# Designing an antibody Fv against a TetR family regulator

The target is a TetR family transcriptional regulator from an Actinomycetes bacterium.

Target sequence: MIIVIEISYEGRHIQMKRRNIRQEMISGAINLLAERGVQGTSFAVVTEATDTPRGSIYHHFPGGKNELIEAAVASIGSVVKTLIDAVDVSSPIEVVEQFVGSWRALLLANNFASNCAVANVSLGAGDDDSLRDSAGGVFNDWRESLASAFERSGVDRDDAVDFADVCLAAVEGAMILGRASGSDDIFDALSRQLSKLVG

Starting design, numbered sequentially along each chain: VH: EVQLLESGGDLIQPGGSLRLSCAASGVTFDSYYMSWVRQAPGKGLEWVSIITGGGSSYYADSVKGRFTISRDNSKNTLYLQMHSLRAEDTAVYYCARYPSGRHKPVWGKGTTVTVSS VL: DIVMTQSPSFLSASVGDRVTITCRASQGVVLFVAWYQQKPGKAPKLLIQAFGNLQSGVPSRFSGSGSGTEFTLTISSLQPEDFATYYCQQTFSRPRTFGQGTKVEIK

The predicted pose of the binder on its target:
């Protein structure tokens, strides 16, 4: 059974609720997107993973597979944004270490079986403008949150934007390499070199 | 349904060696992050070691160099090889499957290691 | 190693009470804290994971909150089956250390 992740009105409160079928389907889709990409994420697989009748998925997502994928992208995008907004901003080095460490912790939590769901949607969208725009919007939100963290740590705006772009590109690349190798050792190099960059 | 069953706990003298096993059923073992956690009598939980699906292993400082975690995917079995045992290694040792995506953590029932003269 | 310090270490309470257990990390762990329940002679049971991947059997009276270095487990109305020892664990970095535990007993 897949249990829906729910962050409360303060963004830090996690609460179990009665079965919410729509949210369970969203959580299942996030996991499938991360593991298998867009092509490997179908209503049949989602309904099997959530133990729901296939007909009920059209009730919750009348816009079809794209509506489900967009909801999944928005949901994981918000969770990751909350992580970025929670990093310690006492110094630029601490921002790097907590941001890189958070990505590393996410990779380990998924047992190296997964890539970033948003990245997989971006790669797998093809010519689908709706899916590309959803993924792009989430990446833009993450970049702005990280740039804001660098600014609050004392970095001027122009450098903060550049640091955010470099750090995000680096952790996304490290997830790909980490999944391919079954090792998170590359994150040690990221932490060291990005800390030098911002320090 | 995944079940984990530890074995190999024993009474042993300081400096001795012991190998713990954790047999898994209800799942193919080969992609899961597996760990050992111990609990000394009357004390709290202490993380000991973890092995990733890719085979990388990590250890708490208190056991590094003395303990080796490994897995045999053909037997669905996790191992903890312990050498140079000390009195402070006395504990119940649990194996656990770390949570991933749609799978929750699973804990075994524990196996008891006692290190005493 | 990141040290997790729970308070209180021991708590006496009555059925129906609201119970709050606090866990403080020696370094920031962002949102990566989990909570476990353990009854005597039993393996620990996960109650709250960072971002809330819980078994359907965990009652809604349990909730977790916090970020950075301070985290709280709340039991909104204590039930007889909730008398146990509770542990926090940071899952941000290795080793994934546990707090020393909070024993909740009948008043």
């Amino acid at each position: 059974m897949i249990i829906v992740i729910e962050i409360s009105y303060e963004g830090r409160h996690i609460q179990m609720k009665r079965r919410n079928i729509r949210q369970e389907m969203i959580s299942g889709a996030i996991n499938l997107l991360a593991e298998r990409g867009v092509q490997g994420t179908s209503f049949a697989v989602v309904t099997e993973a959530t133990d729901t009748p296939r007909g009920s998925i059209y009730h919750h997502f009348p816009g079809g597979k794209n509506e489900l994928i967009e909801a999944a992208v928005a949901s994981i995008g918000s969770v990751v944004k909350t992580l970025i907004d929670a990093v310690d901003v006492s110094s630029p080095i601490e921002v790097v270490e907590q941001f890189v460490g958070s990505w590393r912790a996410l990779l380990l939590a998924n047992n190296f079986a997964s890539n970033c769901a948003v990245a997989n949607v971006s790669l797998g969208a093809g010519d689908d403008d709706s899916l590309r725009d959803s993924a792009g919007g989430v990446f833009n939100d993450w970049r702005e949150s990280l740039a804001s963290a660098f600014e609050r740590s004392g970095v001027d705006r122009d450098d903060a934007v550049d640091f955010a772009d470099v750090c995000l590109a680096a952790v996304e690349g490290a997830m790909i390499l980490g999944r391919a190798s079954g090792s998170d050792d590359i994150f040690d190099a990221l932490s060291r070199q990005l800390s030098k960059l911002v320090g | 349904e995944v079940q984990l069953l530890e074995s190999g706990g024993d009474l042993i003298q300081p400096g001795g060696s012991l190998r713990l096993s954790c047999a898994a059923s209800g799942v193919t073992f080969d992609s899961y992050y597996m760990s050992w956690v111990r609990q000394a009598p009357g004390k709290g939980l202490e993380w000991v070691s973890i092995i990733t699906g890719g085979g990388s292993s990590y250890y708490a400082d208190s056991v590094k160099g003395r303990f080796t975690i490994s897995r045999d995917n053909s037997k669905n079995t996790l191992y903890l090889q312990m050498h140079s045992l000390r009195a402070e290694d006395t504990a119940v040792y649990y194996c656990a499957r770390y949570p991933s995506g749609r799978h929750k953590p699973v804990w075994g029932k524990g196996t008891t290691v006692t290190v005493s003269s | 190693d990141i040290v997790m310090t729970q308070s209180p270490s021991f708590l006496s309470a009555s059925v129906g009470d609201r119970v709050t257990i606090t866990c403080r990390a020696s370094q920031g762990v962002v949102l990566f804290v989990a909570w476990y329940q353990q009854k005597p002679g039993k393996a620990p049971k996960l109650l709250i994971q960072a971002f809330g991947n819980l078994q359907s059997g965990v009652p809604s009276r349990f909730s977790g909150s916090g970020s950075g270095t301070e985290f709280t487990l709340t039991i909104s109305s204590l039930q007889p089956e909730d008398f146990a020892t509770y542990y926090c664990q940071q899952t941000f970095s290795r080793p994934r250390t546990f707090g020393q535990g909070t024993k909740v007993e009948i008043k």

All structures and outcomes here come from a structural model and, though plausible, have not been checked by experiment.

## Heavy CDR-H3

What does heavy R102N do to the starting design?

Result: The variant is a better predicted binder. Heavy R102 only grazes target N31, E35 and A49, whereas the shorter asparagine hydrogen-bonds to target N31. A compact amide probably suits this polar helix surface better than a long, flexible cation. The pose also shifts, bringing heavy Y33 against target F112, while light G28 loses its backbone hydrogen bond to target Q98 and light F51 leaves target V79. This variant becomes the working design.

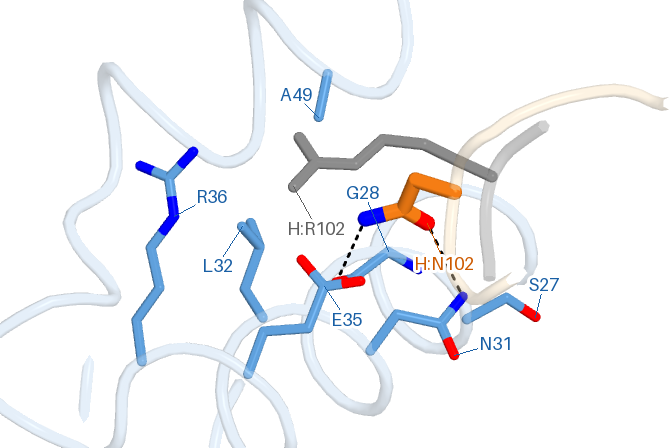
Heavy R102N near target N31, E35 and A49, with the old side chain in gray, the new one in orange and target residues in blue. Only one of the repeated predictions is pictured each time, with dashes for its possible hydrogen bonds; the discussion ignores those that don't recur across predictions.

## Light CDR-L1 and CDR-L2

How does the working design respond to light L31I/F51V?

Result: It becomes less likely to bind, by the model. Light L31 rests on target T82, L83 and A86, but isoleucine keeps only L83. Light F51, in CDR-L2, lies against target L106 and A109, while valine finds no lasting contact. The pose moves, and lost hydrophobic packing is the likely cost, though it cannot be assigned to either edit alone. Neither is kept.

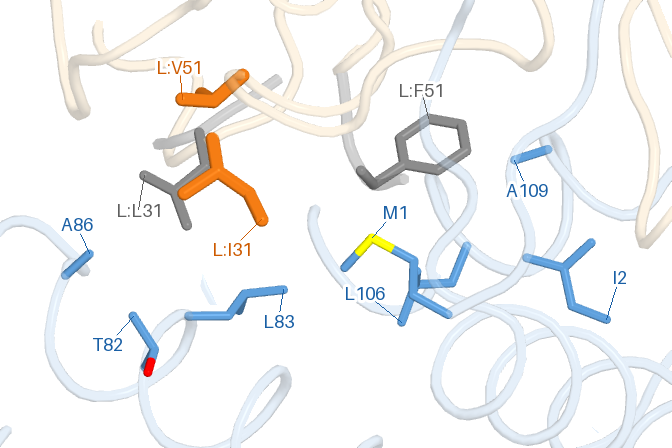
Light L31I/F51V with target T82, L83, A86, L106 and A109.

What follows from adding a hydroxyl with light F32Y?

Result: The variant is a far poorer predicted binder. Light F32 sits among target L83, S102, A105 and L106, a largely nonpolar patch formed by two helices. With tyrosine, the model cannot place the antibody reliably, so there are no new contacts to compare. The patch may have little room or tolerance for a polar tip. Phenylalanine stays.

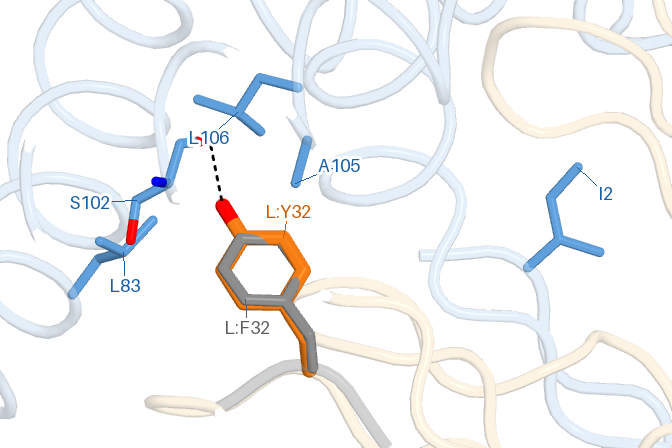
Light F32Y among target L83, S102, A105 and L106.

How does light G28V/L31I compare with the working design?

Result: By the model, this pair is less likely to bind. Valine packs against target Q98, which light G28 only brushes. Light I31 touches target I14 and L83 but gives up T82 and A86, and light V30 also loses A86. The altered pose brings light F51 to target V79 and adds hydrogen bonds from light G64 and S67 to the backbone of target M16 and R12, respectively. These gains apparently do not make up for the thinner cover on the helix. Both variants carrying light L31I fare worse, although neither isolates it. The working design is unchanged.

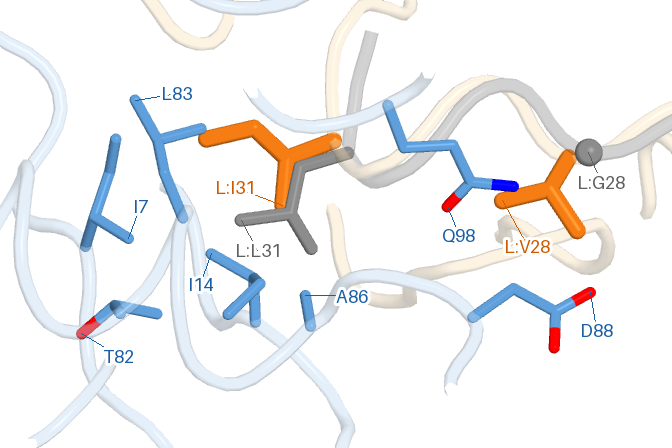
Light G28V/L31I with target I14, T82, L83, A86 and Q98.

## Heavy CDR-H1 and light CDR-L3

Does heavy Y32N change the prediction?

Result: The variant is about as likely to bind as the working design, by the model. Heavy Y32 leans on N111 in a target loop, and asparagine scarcely reaches it. The pose adjusts, and light F51 picks up target V79. The ring's contact seems dispensable, but the edit brings no gain and is not adopted.

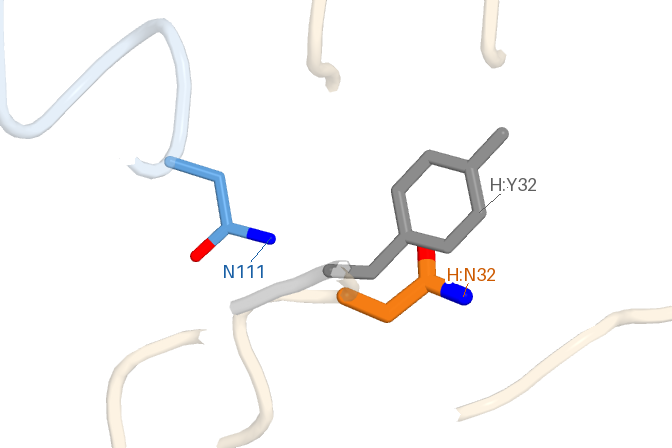
Heavy Y32N beside target N111.

What happens when heavy Y33A/light F92Y is introduced?

Result: Together the edits make a better predicted binder. Heavy Y33 spreads over target L108, N111 and F112. Alanine touches only N111 but keeps the backbone hydrogen bond to it, which needs no large side chain. Light F92 lies on target Q98 and G101, while tyrosine stays on G101 and hydrogen-bonds to the backbone of target E97.

In the shifted pose, the backbone of heavy G53 bonds to target N111, light F51 meets target V79 and light R94 meets target L108. Less bulk at one site and a new polar anchor at the other may both help, but their shares are unknown. Both edits enter the working design.

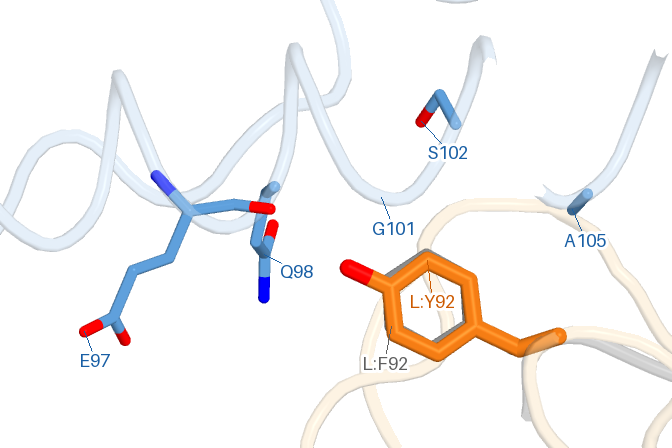
Light F92Y with target E97, Q98 and G101.

How does heavy A33N/light Y92T fare at the same positions?

Result: It is much less likely to bind, by the model, and has no dependable pose. Asparagine adds polar bulk where heavy A33 meets target N111. Threonine lacks the ring that light Y92 lays on target G101, and is probably too short to reach the backbone of target E97. Either edit could be responsible, and both are discarded.

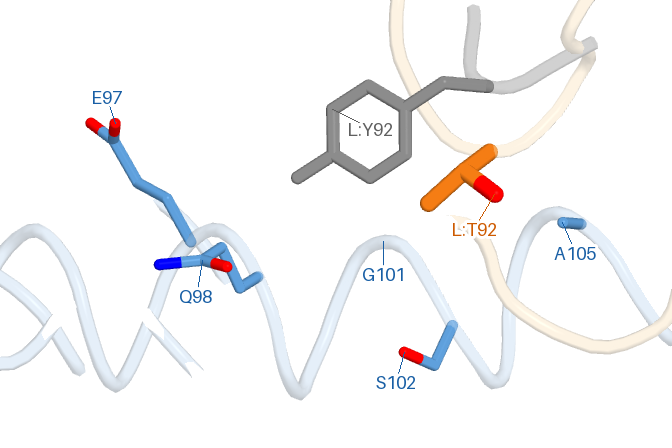
Light Y92T near target E97 and G101.

What is the effect of light Y92H on its own?

Result: A much poorer predicted binder emerges, again without a trustworthy pose. Histidine is aromatic and can form hydrogen bonds, but it is smaller and more polar than tyrosine. It plausibly cannot both cover target G101 and reach the backbone of target E97. Light Y92 remains.

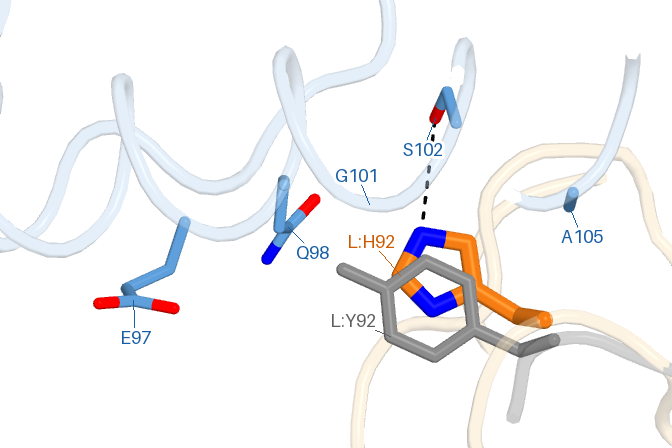
Light Y92H near target E97 and G101.

## Light CDR-L2 and CDR-L1

Does a hydrophobic side chain, introduced by light N53I, make a difference?

Result: The variant is neither a better nor a poorer predicted binder. In the working design, light N53 has no consistent partner, while isoleucine packs against target I5 near the N-terminus. The pairing is chemically sensible, but a contact with this loop seems to add little. The edit is left out.

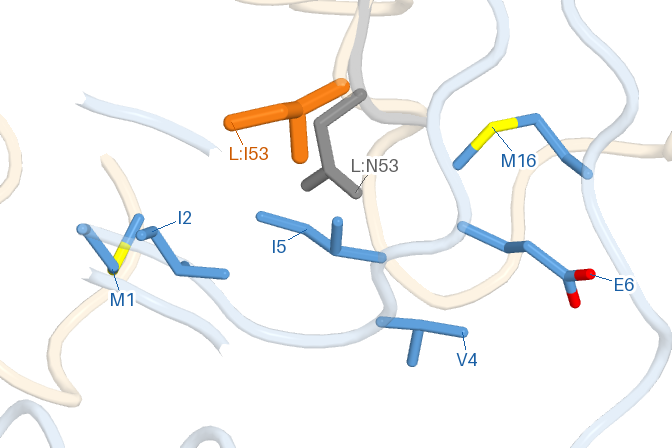
Light N53I beside target I5.

How does light F32Y behave in the current working design?

Result: Once more it is far less likely to bind, by the model. This time a pose is available. Tyrosine keeps target L83, S102 and A105 and hydrogen-bonds to both the side chain and backbone of S102, but it loses target L106. As the antibody shifts, heavy A33 also stops packing on target N111. Both tests suggest that the hydroxyl spoils a close nonpolar fit, even when it finds partners. Light F32 is retained.

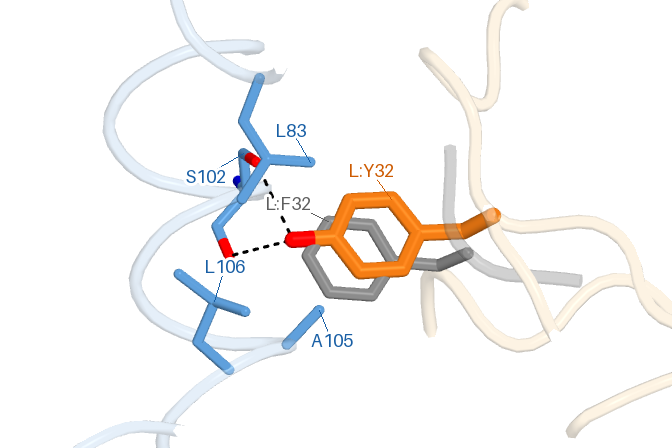
Light F32Y with target L83, S102, A105 and L106.

## The heavy chain around target L108 to F112

What comes of heavy Y98R in CDR-H3?

Result: The edit yields a far poorer predicted binder. Heavy Y98 packs against target A109, whereas arginine hydrogen-bonds to the backbone of target L108 in a changed pose. That bond probably cannot repay the loss of ring packing and the cost of placing a charge by a nonpolar helix end. Tyrosine is kept.

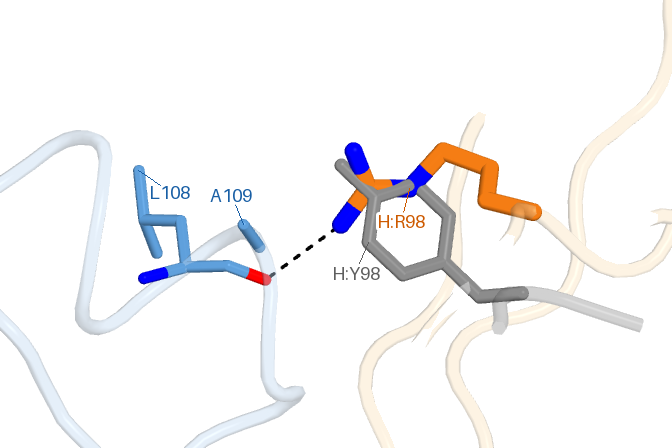
Heavy Y98R next to target L108 and A109.

How does heavy G53P affect CDR-H2?

Result: The model makes this variant more likely to bind. Heavy G53 forms a backbone hydrogen bond to target N111. Proline, which has no backbone NH, gives that up and packs against target F112. The antibody resettles, with hydrogen bonds from heavy T52 to the backbone of target G182 and from heavy Y58 to target D185. Heavy S100 meets target N111, while light R94 leaves target L108. Proline may both offer the aromatic ring a nonpolar face and stiffen the loop in a useful shape. It joins the working design.

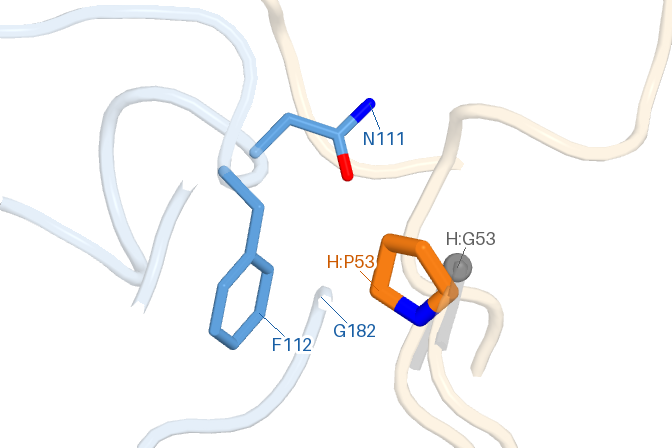
Heavy G53P with target N111, F112 and G182, the old binder overlaid on the new pose.

What does a negative charge from heavy Y32D do in CDR-H1?

Result: It leaves the design much less likely to bind, by the model. Aspartate hardly touches target N111, where tyrosine packs, and in the displaced pose heavy N102 loses both its hydrogen bond and its packing with target N31. The similarly sized asparagine is tolerated at heavy 32 in an earlier working design, so charge is a likelier cause than the missing ring. The edit is dropped.

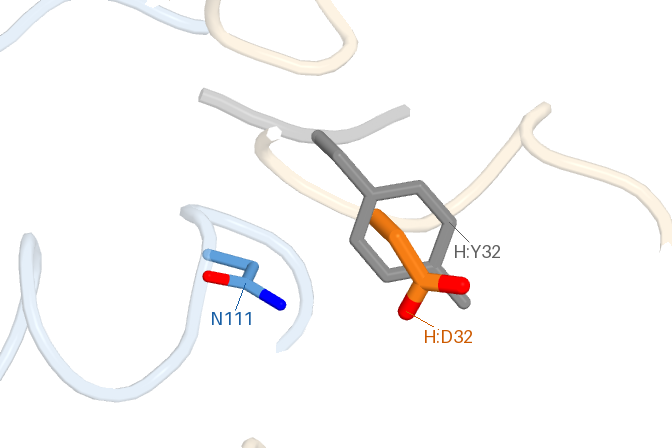
Heavy Y32D beside target N111.

## Side chains in CDR-L3 and CDR-H1

How does light Y92R compare with tyrosine?

Result: Arginine gives a much poorer predicted binder. It preserves the hydrogen bond to the backbone of target E97 but no longer packs on target G101. With the change in pose, heavy G101 loses its backbone bond to target E35, and light L31 comes off target A86. Taken with the histidine and threonine variants, this suggests that the site needs a broad, six-membered ring more than a hydrogen bond alone. Light Y92 stays.

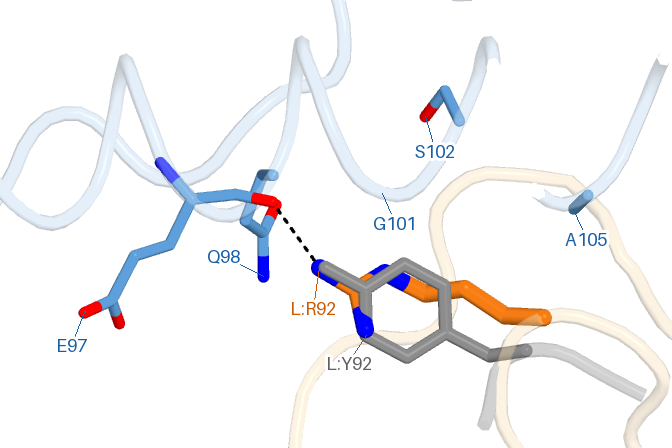
Light Y92R with target E97 and G101.

What does the model make of heavy Y32L?

Result: The variant is an equally good predicted binder, or nearly so. Leucine packs against target N111 as tyrosine does. This fits a position that accepts varied neutral side chains but not aspartate. The working design keeps heavy Y32.

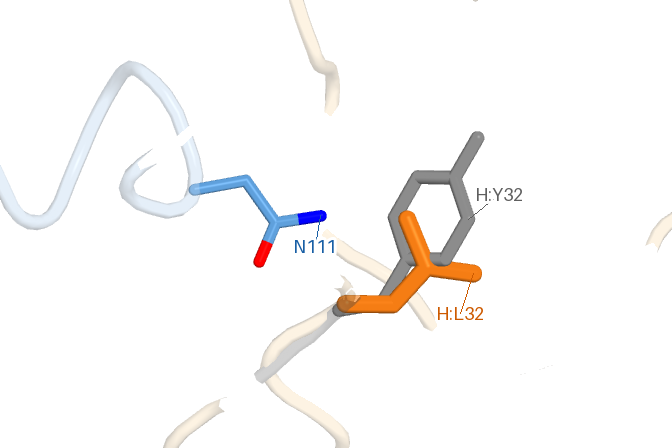
Heavy Y32L beside target N111.

What is the outcome of light R96L in CDR-L3?

Result: This variant is more likely to bind, by the model. Both arginine and leucine pack against target L108, so the contacts alone do not explain the gain. Leucine probably supplies the same nonpolar touch without the cost of partly burying a charge. The edit is carried forward.

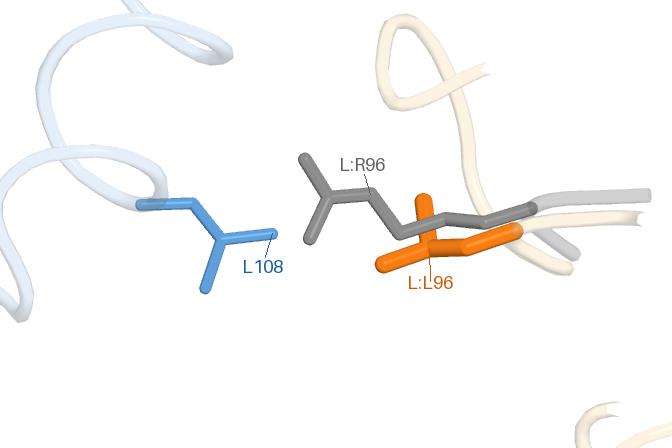
Light R96L against target L108.

## The complete interface

The best design overall carries heavy Y33A/G53P/R102N and light F92Y/R96L. It is a far better predicted binder than the starting design, and its interface is modelled with confidence.

Final design: VH: EVQLLESGGDLIQPGGSLRLSCAASGVTFDSYAMSWVRQAPGKGLEWVSIITPGGSSYYADSVKGRFTISRDNSKNTLYLQMHSLRAEDTAVYYCARYPSGNHKPVWGKGTTVTVSS VL: DIVMTQSPSFLSASVGDRVTITCRASQGVVLFVAWYQQKPGKAPKLLIQAFGNLQSGVPSRFSGSGSGTEFTLTISSLQPEDFATYYCQQTYSRPLTFGQGTKVEIK

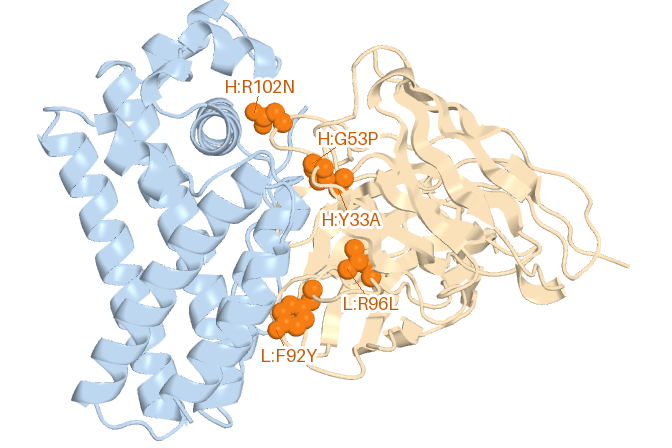
The whole final complex, with the target in pale blue, the binder in pale orange and side chains that differ from the start as orange spheres.

The predictions favor a light chain that covers the target's helices with closely fitting nonpolar side chains. Light V30 and L31 lie over target L83 and A86, light F51 spans target V79, L83 and L106, and light F32 fills the patch between target L83, S102, A105 and L106. Light 92 does best with tyrosine, resting on target G101 and bonding to the backbone of target E97. Light 96 prefers leucine to arginine against target L108.

On the heavy chain, the model favors the ring of Y98 near target L108 and A109, proline at 53 against target F112, and a short amide at 102 for target N31. Alanine suffices at heavy 33, where the backbone bonds to target N111, and heavy 32 accepts several neutral residues. Polar contacts complete the site, with heavy CDR-H2 hydrogen-bonding to target G182, S183 and D185, and light R94 forming a salt bridge with target D184 despite the like charge of nearby target R104.

The predictions argue against a hydroxyl on the ring at light 32, histidine or arginine at light 92, arginine at heavy 98 and aspartate at heavy 32. They also discourage combinations that thin the packing of light 31 and 51. On this target, a hydrogen bond made at the expense of close hydrophobic packing is generally a poor predicted trade.